Designing a minibinder against an Lrp/AsnC family regulator

The surface the binder covers consists mainly of a β-strand and a neighboring helix, with both hydrophobic and charged side chains. It belongs to an Lrp/AsnC family transcriptional regulator from Pseudomonadota, shown here as a sequence that may be just one domain.

Target: MELDRFDRQLLHLVQQDSAQTAERLAEQVPLSPSAIQRRLKKLRENGVILRDTAIVDPAAAGRPTLYLVSLEVETERPELQKPLHQWLAAEECIQQAFYVTGQADYRLIVSAPDTQTFDAIMERLVRDNPHVKRFSTNVALKIIKQSLALPLL

Starting minibinder, 94 residues: SALRLFFERFDTAAEAKEYLRRHFGGSPDARELIREIREEAEGSFVTVRLAEGPDFFVVSVFQFRPAPDASGDRDFVLFQREAIRLPRDSLPAS

Predicted structure:
């Protein structure tokens, strides 16, 4: 799907607040509210807008700390890699997981309410995935910025 | 089967590194773990946990610093954790 400049303007605004009405968006984009609704519907149907979600304050949720984890594995054979990817995807405390270039094989963003919970998650990861050789963790002391927004303008 | 656990606290990164070198320094993987231990300001400490299984063990290093908002208490914040799986023959002979 090709994005025109109005699509890009709408995506920019929706990334900041997806609960805005078409009437509110029409104050900022030179389209009728009905045209905006049609465009946003198309962007969702075509998979350009993947989903809408709320951003929760981690401190208010009792989860103020993020753990930045690098994993190294001994082998990348598919029969071992696929179960690891499934394990990572299924663990709800892992907010993000990436298969990466460089010395680490994976980088994870882990949300846990305390260090004991974090430790238990990592013990299970290592126990359940015997080809994981090593992991290294840095604790995020402050969240300076945490955004999924893309620069579209 | 149950893992045998051992914990040791060190007041400095240098002490923790020396302990790990003495006991595991023959392993290239353990030397990499040691390299990742960060030198920190006064008031921080390091703990080492050894979890021993049937043919392997997991060495974990936890680094703590004083909490910024500690009200005179000994509150500490974990700021780094490293862990590595090593073969059992990397364990000291005693």
């Amino acid at each position: 799907m090709e994005l025109d400049r109005f699509d890009r303007q709408l995506l920019h605004l929706v990334q900041q607040d997806s609960a805005q009405t078409a009437e509110r968006l029409a104050e900022q984009v030179p389209l009728s509210p009905s045209a905006i609704q049609r465009r946003l519907k198309k962007l969702r149907e075509n998979g350009v807008i993947l989903r809408d979600t709320a951003i929760v304050d981690p401190a208010a949720a009792g989860r103020p700390t993020l753990y930045l984890v690098s994993l190294e594995v001994e082998t990348e054979r598919p029969e071992l890699q696929k179960p690891l990817h499934q394990w990572l995807a299924a663990e709800e405390c892992i907010q993000q997981a990436f298969y990466v270039t460089g010395q680490a094989d994976y980088r994870l963003i882990v949300s846990a309410p305390d260090t004991q919970t974090f430790d238990a998650i990592m013990e299970r990861l290592v126990r359940d995935n015997p080809h994981v050789k090593r992991f290294s963790t840095n604790v995020a002391l402050k969240i300076i910025k945490q955004s999924l927004a893309l620069p579209l303008l | 089967s149950a893992l045998r656990l051992f914990f040791e606290r060190f007041d400095t990164a240098a002490e923790a590194k020396e302990y790990l070198r003495r006991h595991f320094g023959g392993s290239p993987d353990a030397r990499e773990l040691i390299r990742e231990i960060r030198e920190e300001a006064e008031g921080s400490f390091v703990t080492v946990r050894l979890a021993e299984g049937p043919d392997f063990f997991v060495v974990s290093v936890f680094q703590f610093r004083p909490a910024p908002d500690a009200s005179g208490d000994r509150d500490f914040v974990l700021f780094q954790r490293e862990a590595i799986r090593l073969p059992r023959d990397s364990l000291p002979a005693s």

Nothing here is measured: all structures and effects on binding come from a computational model. Substitutions are always in the binder, and each trial is compared with the working design, the best so far. Because substitutions come in groups, explanations are inferences.

Trial 1. F62->Y + I84->V changes strands 3 and 4. The starting design has no reliable placement on the target, so the old residues have no assignable partners. The predicted effect is weaker binding. The variant cannot be placed reliably either, leaving no contacts to explain the result, and it is dropped.

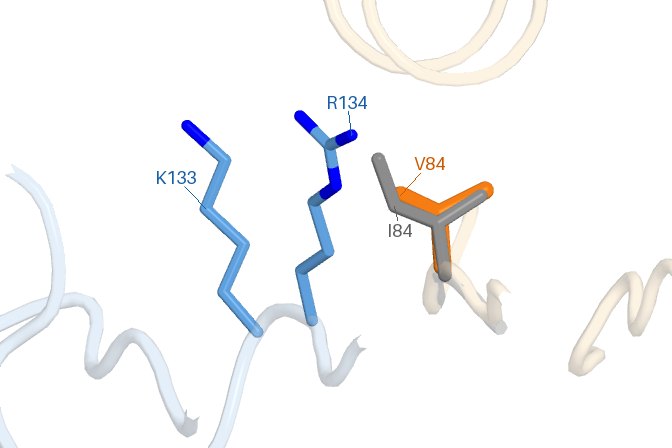
I84->V near target K133 and R134, with the old side chain gray, the new one orange and target residues blue. The close-ups each come from a single predicted structure, whose polar contacts are dashed; only those that persist from model to model count as bonds in the text.

Trial 2. F62->V + A83->S + R85->L alters the same strands, again at residues without known partners. The modelled bond with the target is weaker than in the working design. Placement remains uncertain, so no structural reason can be given, and the starting sequence stays.

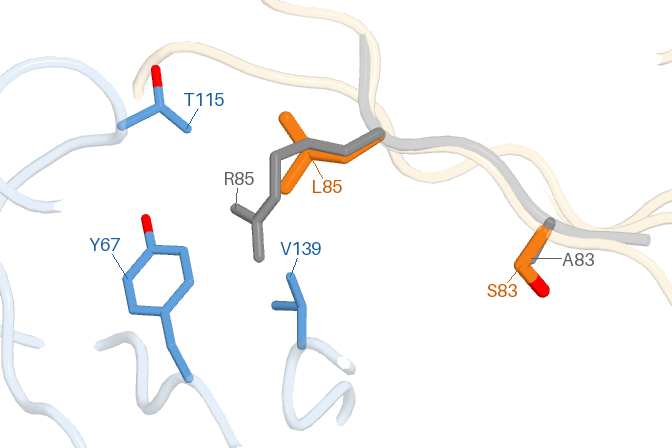
R85->L and A83->S, with the old binder overlaid on the new pose and target Y67, T115 and V139 drawn.

Trial 3. V58->L + R81->Q replaces a valine in strand 3 and an arginine in strand 4, neither with assignable contacts. Predicted affinity is far higher, and the variant becomes the working design. The binder now has a defined position. L58 rests against E123 and V126 on the target helix. Q81 lies against target F135 and T137, hydrogen bonding to T137 both backbone to backbone and through a side chain. Leucine's longer reach and glutamine's neutral amide plausibly help strand 4 pair with the target strand, though their contributions cannot be separated.

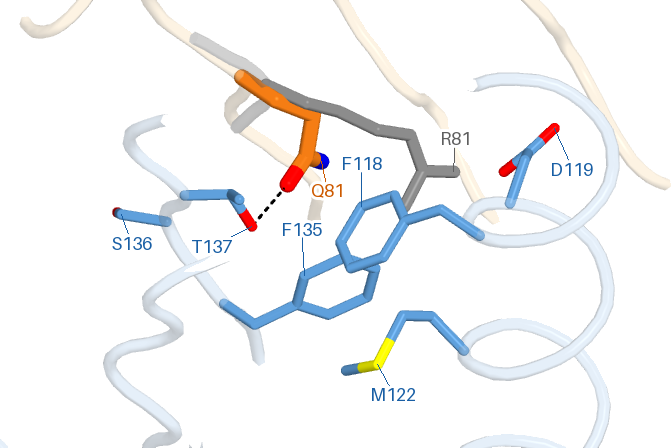
R81->Q with target F118, D119, M122, F135, S136 and T137.

Trial 4. Q80->E + E82->Q + I84->F falls within strand 4, where Q80 hydrogen bonds to target N138, E82 hydrogen bonds to target S136, and I84 leans on target R134. Binding is expected to weaken. These hydrogen bonds disappear, and F84 only grazes target K133 and R134. A looser fit along the paired strands is a likely cause, and the set is discarded.

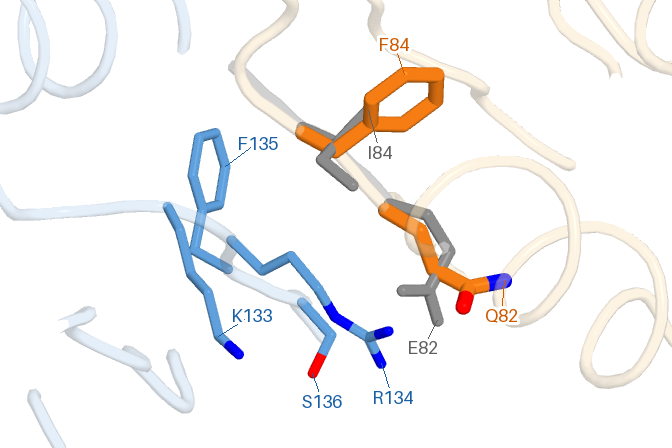
E82->Q and I84->F with target K133, R134, F135 and S136.

Trial 5. L3->M + F64->M + I84->G changes a loop residue that brushes target R127, a strand 3 residue that brushes target T115, and the isoleucine against target R134. The computed bond is about as strong as in the working design, which stays. M3 settles against R127, M64 has no lasting contact, and G84 hardly reaches the target. Binder D29 loses its salt bridge to target K133 while binder E32 gains one, so gains and losses may cancel.

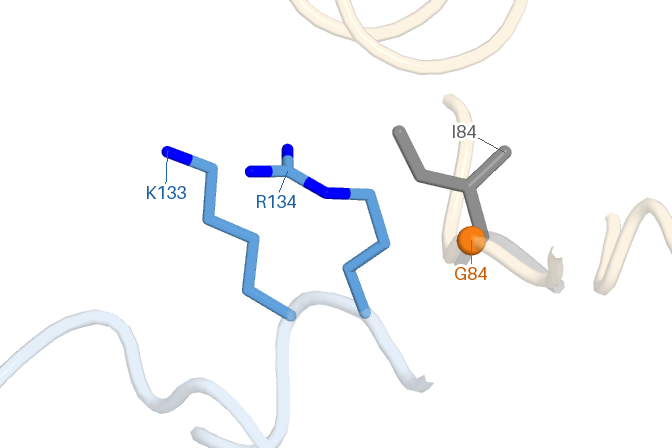
I84->G beside target K133 and R134.

Trial 6. D29->Y + F79->L + Q81->L replaces a helix 2 aspartate salt-bridged to target K133, a strand 4 residue skimming target N138 and V139, and the glutamine bonded to target T137. Predicted affinity is lower, and the variant is rejected. Y29 touches K133 without a charge to pair with it, and L79 remains peripheral. L81 contacts target F118 and F135 and preserves backbone pairing, but its side chain cannot hydrogen bond. The added hydrophobic contact apparently fails to repay the polar losses.

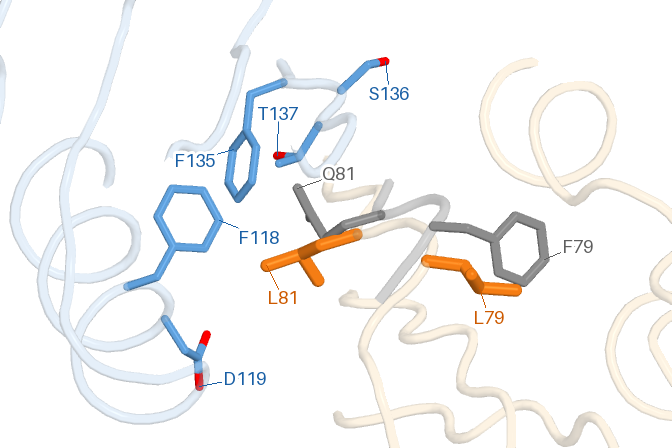
Q81->L and F79->L with target F118, D119, F135, S136 and T137.

Trial 7. E32->Q + L58->E changes a helix 2 glutamate salt-bridged to target R134 and the leucine against target E123 and V126. The modelled effect is weaker binding. Q32 loses the bridge, and E58 scarcely meets V126. A carboxylate probably suits this site poorly, between a hydrophobic valine and another acid. Neither substitution is kept.

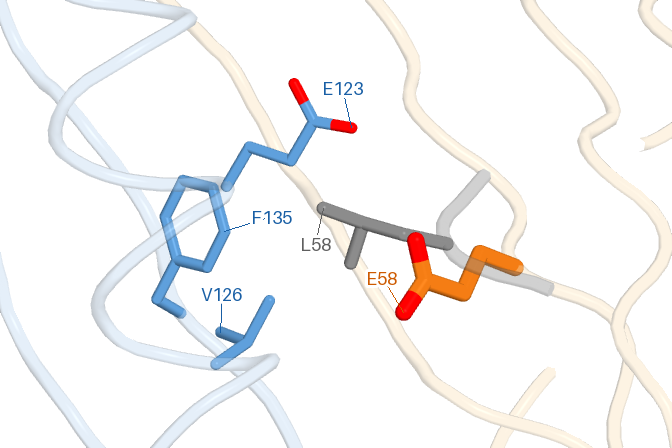
L58->E with target E123, V126 and F135.

Trial 8. F56->Y + A83->G + I84->V alters a strand 3 ring lying on target V126 and R127, an alanine touching and backbone-paired with target F135, and the isoleucine against target R134. The predicted bond is stronger, and all three are carried forward. Y56 retains only V126, G83 keeps the backbone pairing, and V84 still meets R134. Binder Q81 now reaches target F118, and binder R85 hydrogen bonds to the backbone of target P130, although D29 loses its salt bridge. Smaller side chains may let strand 4 seat more closely. I84->V also appeared in trial 1, so it is no guarantee of improvement.

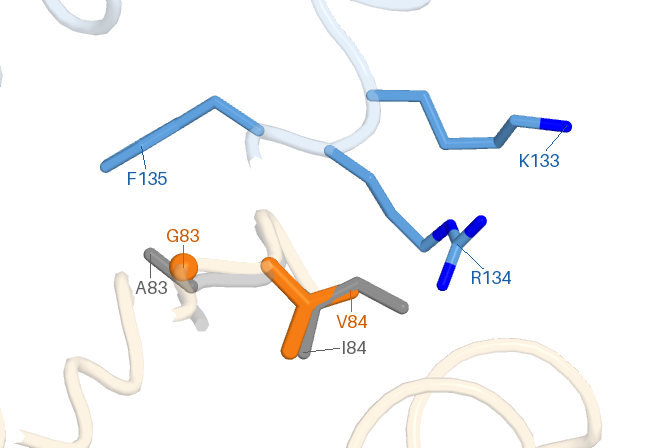
A83->G and I84->V with target K133, R134 and F135.

Trial 9. F79->L + E82->D changes a residue lightly touching target T137 through V139 and the glutamate hydrogen bonded to target S136. Computed affinity is lower. L79 gains backbone pairing with V139, and the shorter D82 bonds to the T137 backbone instead of S136. Meanwhile, binder Y56, L58 and F62 lose contact with target V126, F135 and T115, respectively. The binder may be shifting at the expense of strand 3, and the pair is dropped.

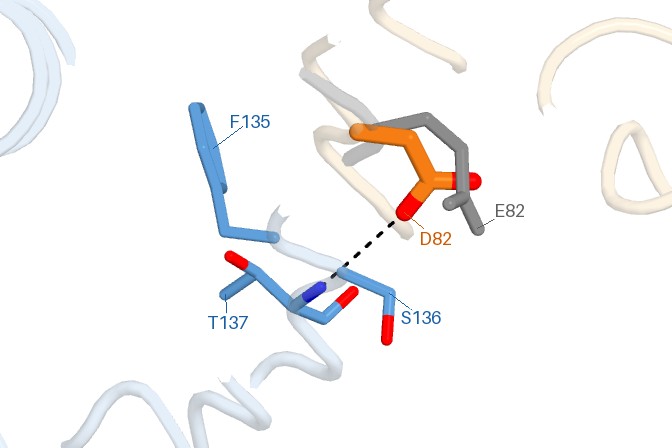
E82->D with target F135, S136 and T137.

Trial 10. D29->T + E32->V + R65->K replaces the helix 2 acids and a strand 3 arginine that grazes target L141. D29 touches target K133 and E32 bridges to target R134, though they also lie near the target acids E74 and E72. Binding is predicted to become much weaker, so nothing is kept. T29 makes only faint contact, V32 touches R134 without a bridge, and K65 remains marginal. Removing both negative charges beside this basic patch probably costs more than relieving repulsion gains.

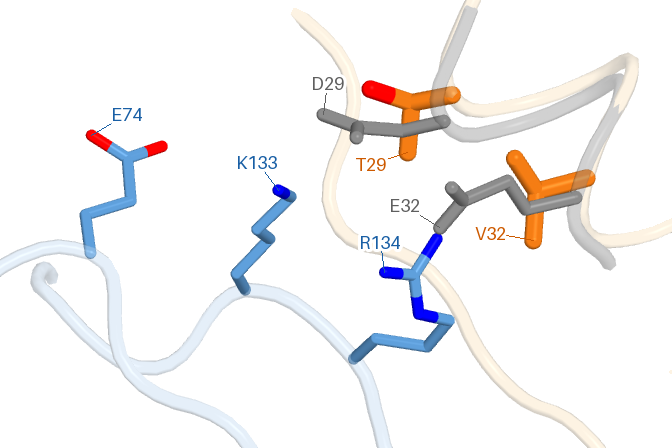
E32->V and D29->T with target E74, K133 and R134.

Trial 11. Y56->W + Q80->I changes the tyrosine on target V126 and a glutamine now only brushing target T137 and N138. The modelled bond is weaker than in the working design, which is retained. W56 adds contact with target R127, I80 stays marginal, and binder D29 regains its bridge to target K133. These contacts do not explain the decline.

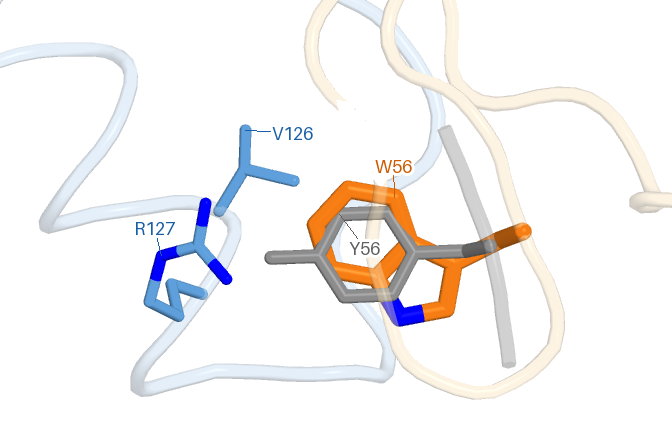
Y56->W with target V126 and R127.

Trial 12. A2->L + E36->R + Q80->H replaces a loop residue and a helix 2 residue, neither in lasting contact, and the glutamine near target T137 and N138. Expected affinity is higher, and this becomes the working design. L2 still has no partner. R36 forms a salt bridge with target E72, hydrogen bonds to target S136 and lies against target R134 despite their like charges. H80 hydrogen bonds to N138 and the T137 backbone. Binder D29 bridges to target K133, while binder E32 loses its bridge to R134. The new polar contacts of R36 and H80 plausibly account for the gain.

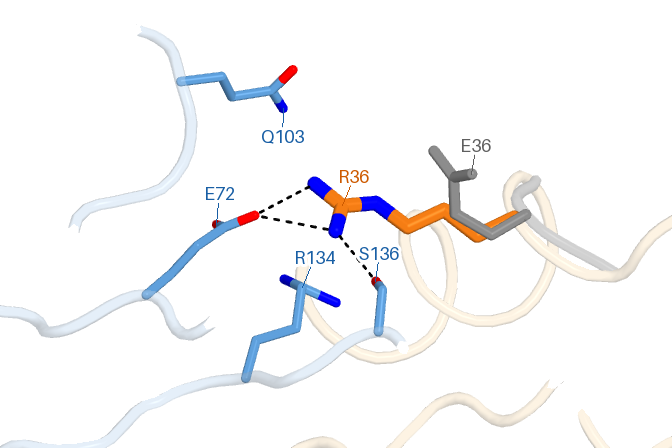
E36->R with target E72, Q103, R134 and S136.

Trial 13. E32->D + R36->L + S60->A changes the glutamate against target R134, the arginine linking target E72 and S136, and a strand 3 serine just touching target D119 and F135. The predicted effect is much weaker binding, and the set is rejected. D32 and L36 hardly reach the target, and A60 loses contact. Leucine cannot supply arginine's salt bridge or hydrogen bond, and aspartate keeps the charge but shortens the reach, so helix 2 probably loses much of its hold.

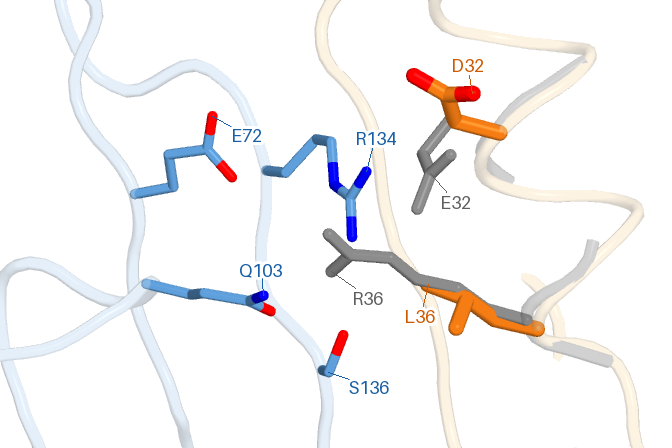
R36->L and E32->D with target E72, Q103, R134 and S136.

Trial 14. H23->Q + S44->T alters helix 1 and a loop, at positions with no persistent target contact. The computed bond is about as strong as before. The new residues also stay clear of the target, which likely explains the indifference. The working design is unchanged.

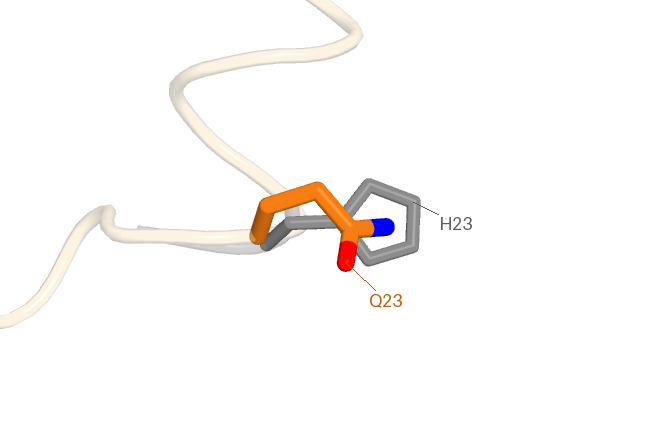
H23->Q, with no target residue near enough to draw.

Trial 15. F79->W + Q81->E changes the peripheral phenylalanine near target V139 and the glutamine against target F118, F135 and T137. Predicted affinity is lower, and the variant is dropped. W79 gains backbone pairing with V139. E81 keeps its hydrogen bonds to T137 but loses F118 and brings a negative charge close to target D119, a likely source of repulsion.

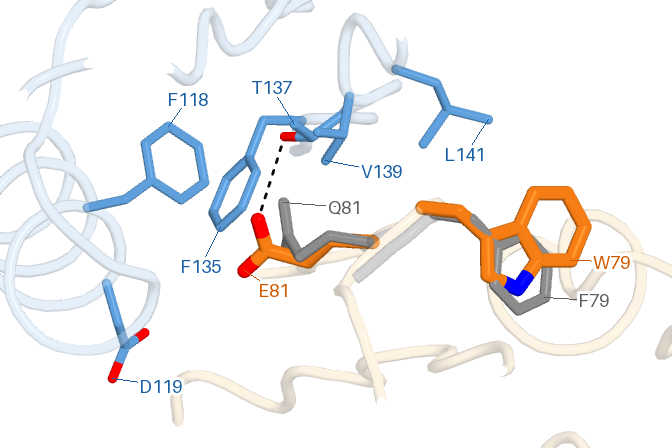
Q81->E and F79->W with target F118, D119, F135, T137, V139 and L141.

The best design overall comes from trial 12 and carries A2->L + E36->R + F56->Y + V58->L + Q80->H + R81->Q + A83->G + I84->V. It has a confidently modelled interface and is predicted to bind far better than the start.

Final sequence: SLLRLFFERFDTAAEAKEYLRRHFGGSPDARELIRRIREEAEGSFVTVRLAEGPDYFLVSVFQFRPAPDASGDRDFVLFHQEGVRLPRDSLPAS

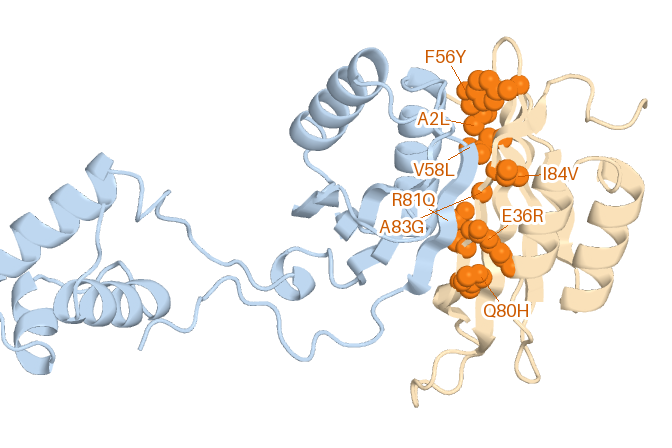
The final complex, with the target pale blue, the binder pale orange and side chains differing from the start as orange spheres.

For this target, the predictions favor a binder strand that pairs with the target backbone at K133, F135 and T137 through binder positions 85, 83 and 81. Along it they favor neutral, polar Q81, hydrogen bonding H80 and E82, and compact residues at 83 and 84. Against the target helix, they favor hydrophobic or aromatic side chains at binder 56, 58 and 62, with binder R49 bridging to target D119 and E123. On helix 2, they favor acids at 29 and 32 facing target K133 and R134, and a long positive side chain at 36 reaching target E72.

The predictions argue against acids at binder 58 or 81, against stripping the charges from helix 2, and against assuming that bulkier rings at 56, 79 or 84 will help. These preferences all rest on grouped substitutions, so no single residue's contribution is established.